Student: A phenylalanine, the first of three in a row, sits on the target strand at this site. It belongs to a Mur ligase C-terminal domain-containing protein from Streptococcus, and the sequence may be just one domain.

The target is: MLPFFFIDYAHNGDSLEKLLSVVEPHQAGNITLIIGAMGNKGESRRKDFGKVISQHPRISPILTTDDPNFEDPSAICTEIAKHINRPATIIVDRALSIKTALSKTKTSDDAVIIAEKGADAFQLVNGERTAYAGDRAIASQFL

The starting minibinder, 63 residues long, is: MEVIYGGKTFKLTPEDKKGENIKILNIEFKASSEEERKEMLKYAEIIKKRFKSSFPVSIKEID

How do they meet?

Tutor: That phenylalanine is target F4, and binder V3, Y5, I47 and R50 gather around it. The binder's first strand pairs with the target's, E2 and I4 making backbone hydrogen bonds to target I7 and F5. Binder E2 forms a salt bridge with target R136, while binder R50, F51 and S54 meet target H26. Every structure and outcome here is computed by a model, not measured. Each trial modifies the incumbent, the best design so far.

Student: What do R50L and F51Y do in the binder's helix?

Tutor: Predicted affinity stays about level, so the incumbent stands. Leucine still packs against target F4 and H26, but gives up arginine's salt bridge to D109 and hydrogen bonds to Q27 and S108. Tyrosine keeps target H26 and loses F6. Either those losses matter little or the mutations offset each other.

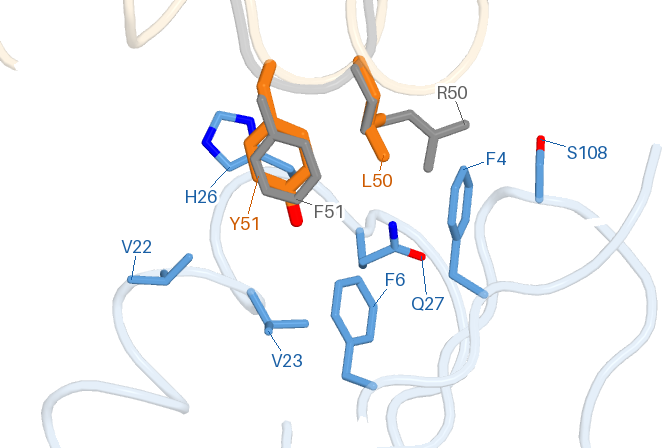
R50L and F51Y near target F4, F6 and H26, with old side chains gray, new ones orange and target residues blue. Each close-up shows one of several predicted models, with close polar atoms joined by dashes; some don't hold up in repeat predictions, and the text doesn't count them.

Student: And R50L with V3A in the first strand?

Tutor: The pair is predicted to be harmless, but brings no gain and is not kept. Alanine reaches target F6 but no longer F4, and binder I47 loses F4 too. L50 again lacks arginine's polar side-chain contacts, which suggests they are dispensable in this design.

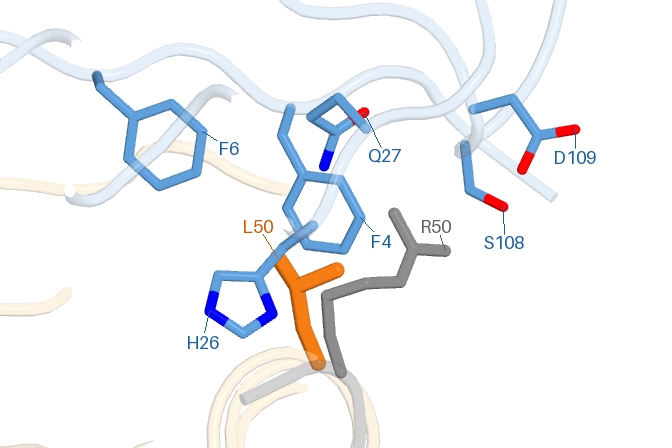
R50L beside target F4, H26, S108 and D109.

Student: What about M1K, with T9E in the second strand?

Tutor: They are predicted to diminish binding. Binder M1 lay against target F6, and T9 grazed target R136. The mutant has no reliable placement, so its contacts cannot be read. Putting a charge beside an aromatic ring may be costly, but T9E could share the blame.

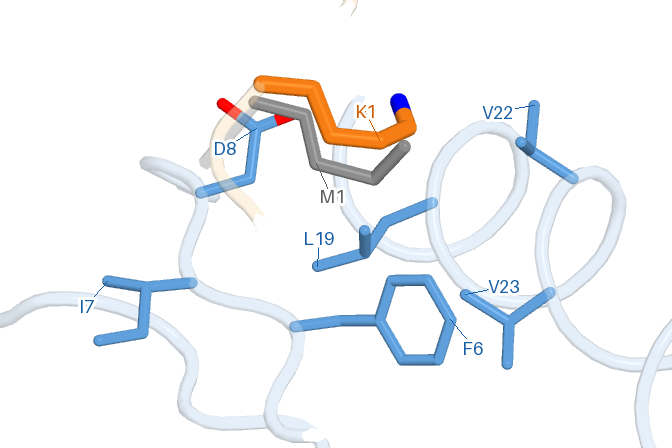
M1K among target F6, L19, V22 and V23.

Student: How do V3I and I4K fare?

Tutor: This is a poorer predicted binder. In the incumbent, V3 touches target F4 and F6, and I4 rests on target F5, I7 and R136. The model cannot settle on a pose for the mutant. Lysine plausibly suits that greasy, positively charged patch badly, though its effect is not isolated.

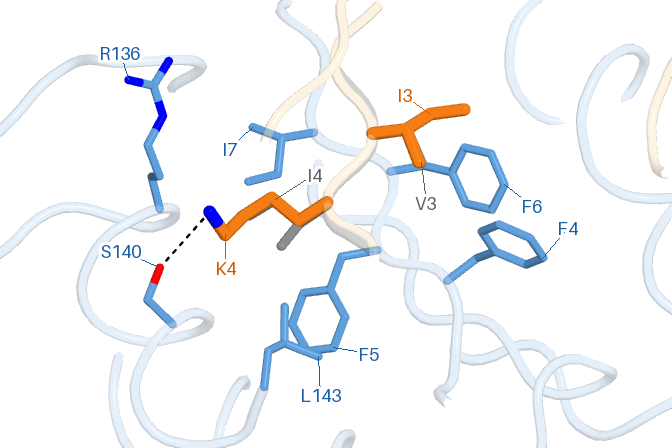
I4K and V3I by target F4, F5, F6, I7 and R136.

Student: And N26T, in the binder's third strand?

Tutor: Predicted affinity is essentially unchanged. Neither asparagine nor threonine makes lasting contact with the target, and the incumbent remains.

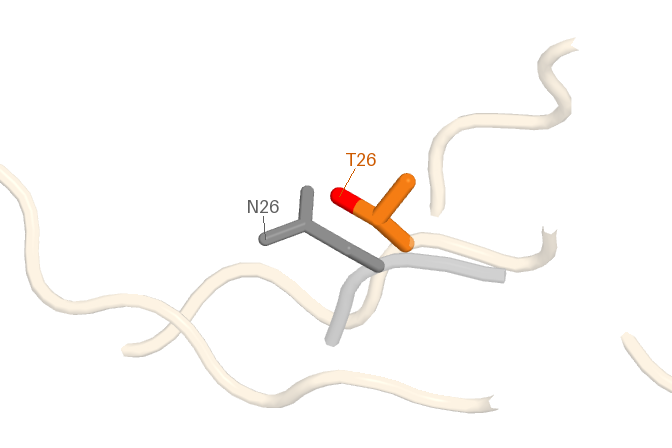
N26T, with no target residue near enough to draw.

Student: What happens with V3L and R50H?

Tutor: The combination is predicted to be neutral and is set aside. Leucine adds target F5 to valine's contacts. Histidine keeps target F4, H26 and Q27 but loses S108 and D109. Elsewhere, binder M1 gains target V22, binder E2 replaces I4 in packing on target R136, and binder I47 leaves target F4. Contacts are reshuffled for no net benefit.

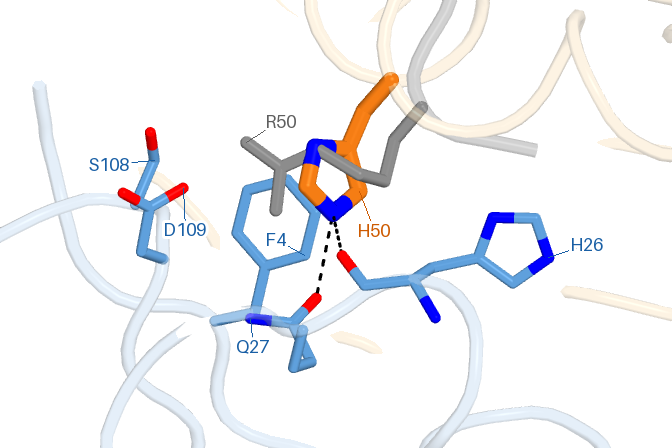
R50H near target F4, H26, Q27 and D109.

Student: What about V3Y with Y5I?

Tutor: Predicted affinity falls sharply. Binder V3 sat against target F4 and F6, and Y5 against target L2 and F4; now no dependable pose emerges. Position 3 has tolerated alanine and leucine, so tyrosine may be too bulky, or position 5 may need its ring.

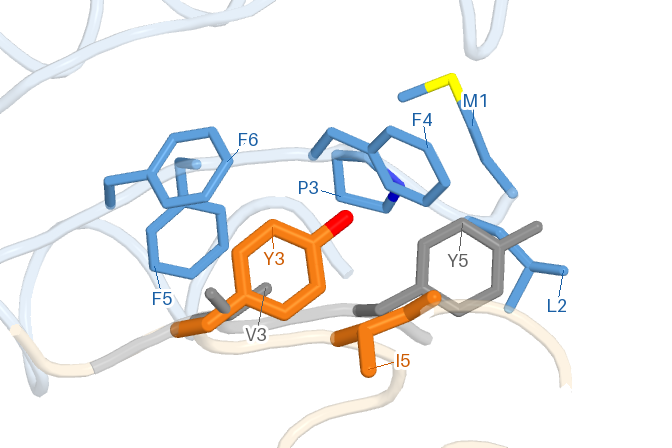
V3Y and Y5I alongside target L2, F4 and F6.

Student: And Y5F, with G19E in a binder loop?

Tutor: They are predicted to boost binding greatly, and both enter the incumbent. Phenylalanine keeps the ring on target F4 and touches S108 instead of L2. Shedding the hydroxyl may let it sit more comfortably in nonpolar surroundings. Position 19 has no steady target contact either way, which makes Y5F the likelier cause, but an indirect contribution from G19E remains possible.

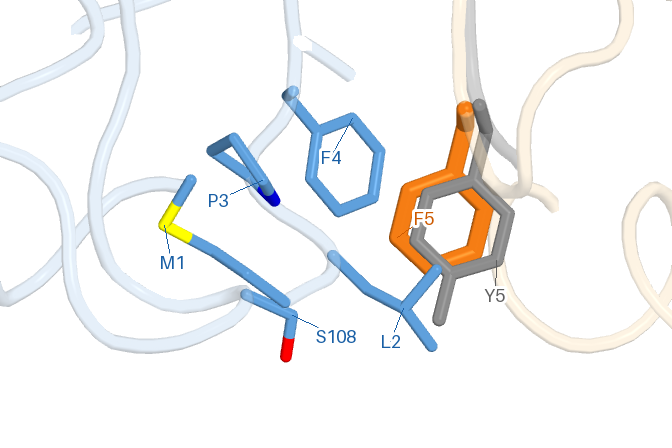
Y5F next to target L2, F4 and S108.

Student: What do I46V and I47V do in the helix?

Tutor: They are predicted to be harmful. Position 46 stays off the target, while position 47 goes from packing against target F4 to merely brushing it. Valine is a carbon shorter than isoleucine, so it probably covers the ring less well.

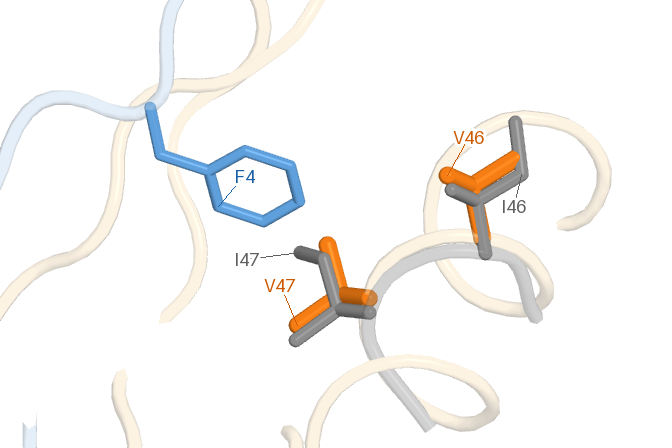
I47V and I46V near target F4.

Student: And I47V with K23R, in the third strand?

Tutor: Again the result is a poorer predicted binder. Neither residue at position 23 holds a target contact, and this time V47 still packs against target F4, so the contacts alone do not explain the drop. Still, I47V is common to both trials, which points toward keeping isoleucine.

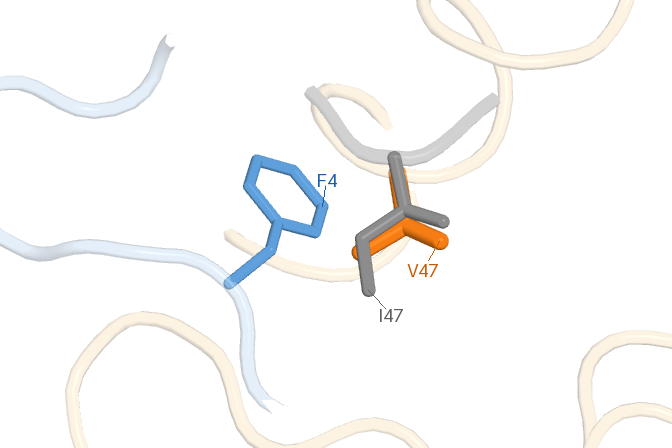
I47V beside target F4.

Student: What does F51Y do alone?

Tutor: Predicted affinity rises, and Y51 joins the incumbent. The ring stays against target H26 and trades F6 for V22, while binder R50 loses hydrogen bonds to target Q27 and the H26 backbone. The hydroxyl makes no evident hydrogen bond, so the benefit may come from how the ring sits. The earlier neutral trial also carried R50L and lacked Y5F and G19E, so context seems to matter.

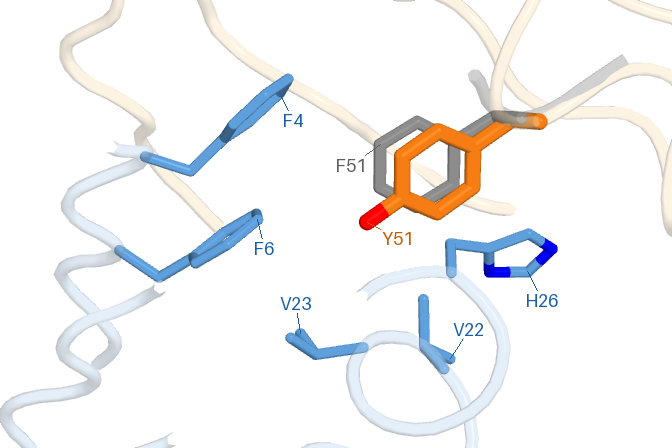
F51Y among target F6, V22, V23 and H26.

Student: What about T9L with Y51F?

Tutor: The pair is predicted to diminish binding. Leucine packs against target R136, which threonine only skimmed, and binder F5 picks up target L2. But the ring at 51 returns from target V22 to F6. Since that undoes the previous gain, Y51F is the likelier cause.

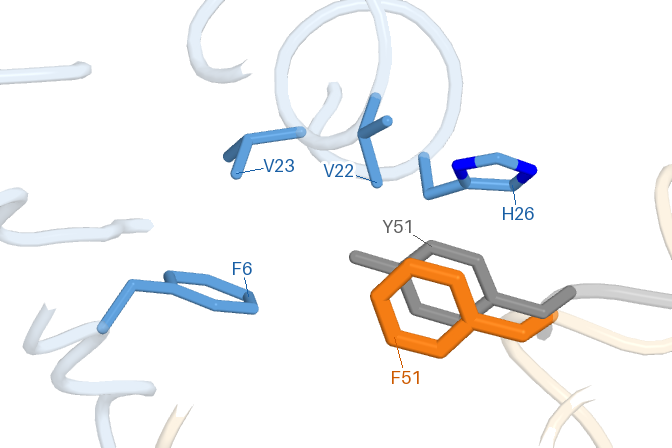
Y51F near target F6, V22 and H26.

Student: And T9L with P56L, in the fourth strand?

Tutor: This is a better predicted binder, and it becomes the incumbent. L9 again lies on target R136, probably because arginine's hydrocarbon stem offers leucine a surface. Position 56 has no steady target contact before or after, yet its neighbor F55 gains target V22, perhaps because removing proline frees the backbone. Binder V3 loses target F4, and binder R50 loses its hydrogen bond to the target H26 backbone. Neither mutation can take sole credit.

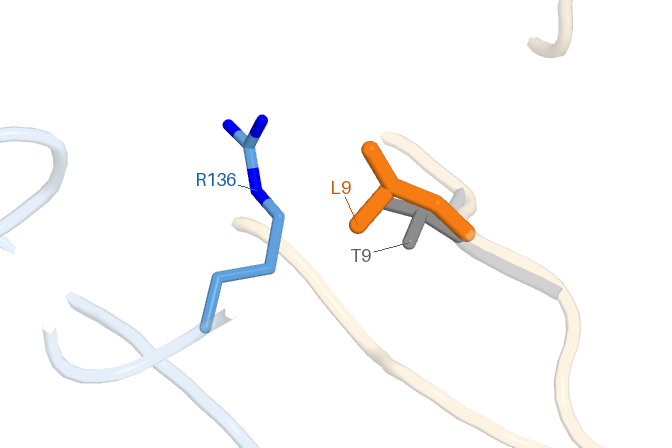
T9L beside target R136.

Student: How do E2M and R50E fare?

Tutor: They are predicted to be severely harmful. Methionine keeps the backbone pairing with target I7 and packs on I7 and A119, but forfeits the salt bridge to R136. Glutamate at 50 holds on to target H26 while losing F4, S108 and D109. Leucine and histidine were tolerated there earlier, so a missing bridge to D109 seems insufficient as an explanation. Repulsion from D109, the loss of F4 packing or the broken R136 bridge could each contribute.

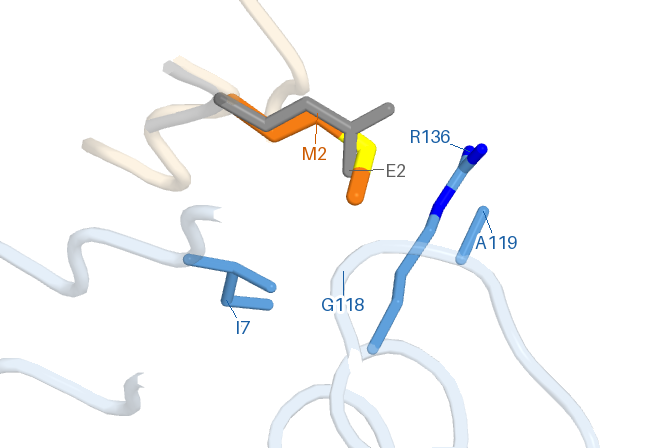
E2M near target I7, A119 and R136.

Student: What about Y51H, with F55L in the nearby loop?

Tutor: Predicted affinity falls steeply. In the incumbent, Y51 rests on target H26 and F55 on target V22, whereas the mutant cannot be placed with confidence. Both side chains shrink, and histidine is more polar, so they may cover this part of the target too poorly.

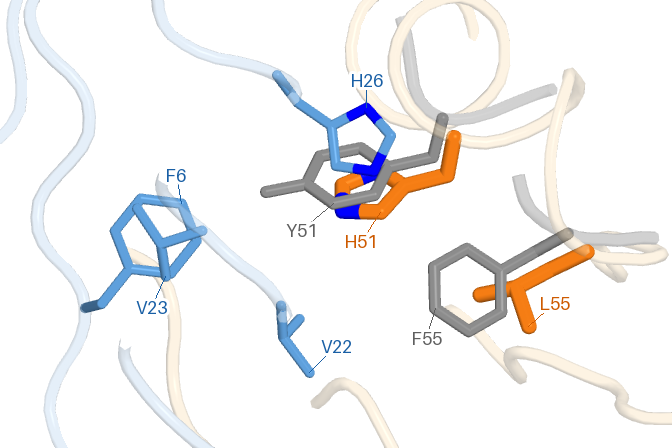
Y51H and F55L by target F6, V22, V23 and H26.

Student: And M1L, with P14L in the second strand?

Tutor: That is a far poorer predicted binder. M1 in the incumbent spans target F6, D8, V22 and V23, but leucine reaches only F6 and D8. L14 hardly meets target V22, where proline packed, and binder F55 loses V22 too. Binder R50 regains its hydrogen bond to the target H26 backbone, without rescuing the design. Retreat from the target helix is a plausible cause, though the two mutations cannot be separated.

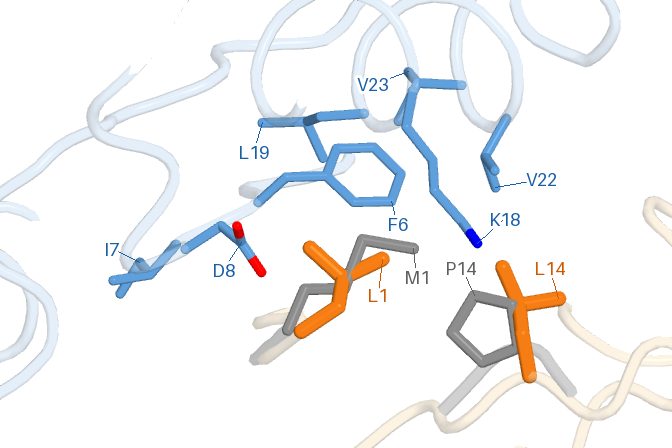
M1L and P14L near target F6, D8, V22 and V23.

Student: Which design comes out best overall?

Tutor: The incumbent carrying Y5F, T9L, G19E, F51Y and P56L. It is a far better predicted binder than the start, with a confidently modelled interface.

Its sequence is: MEVIFGGKLFKLTPEDKKEENIKILNIEFKASSEEERKEMLKYAEIIKKRYKSSFLVSIKEID

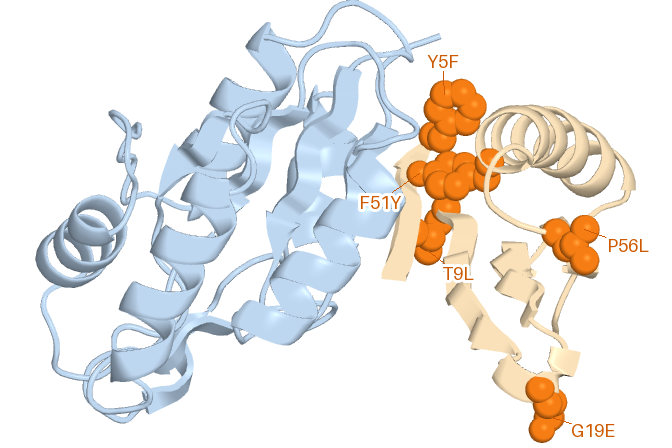
The final complex, with the target pale blue, the binder pale orange and side chains that differ from the start as orange spheres.

Student: So what does this target want from a binder?

Tutor: The predictions favor a paired strand surrounded by well-fitted hydrophobic side chains. Binder E2 and I4 bond to the backbone of target I7 and F5, and target R136 is met by glutamate at 2, isoleucine at 4 and leucine at 9. Around target F4, they favor phenylalanine at binder position 5 and isoleucine at 47, with a modest aliphatic residue at 3 against target F6. Tyrosine at 51 suits target H26, and binder M1, P14 and F55 cover target V22. Arginine at 50 reaches target S108 and D109, though leucine and histidine were tolerated in the starting design.

The predictions argue against lysine at 1 or 4, tyrosine at 3, valine at 47, smaller side chains at 51 and 55, and pulling away from target V22. They also disfavor removing the acid beside target R136 while adding one near D109. These warnings all come from paired mutations, so each is an inference about a single position.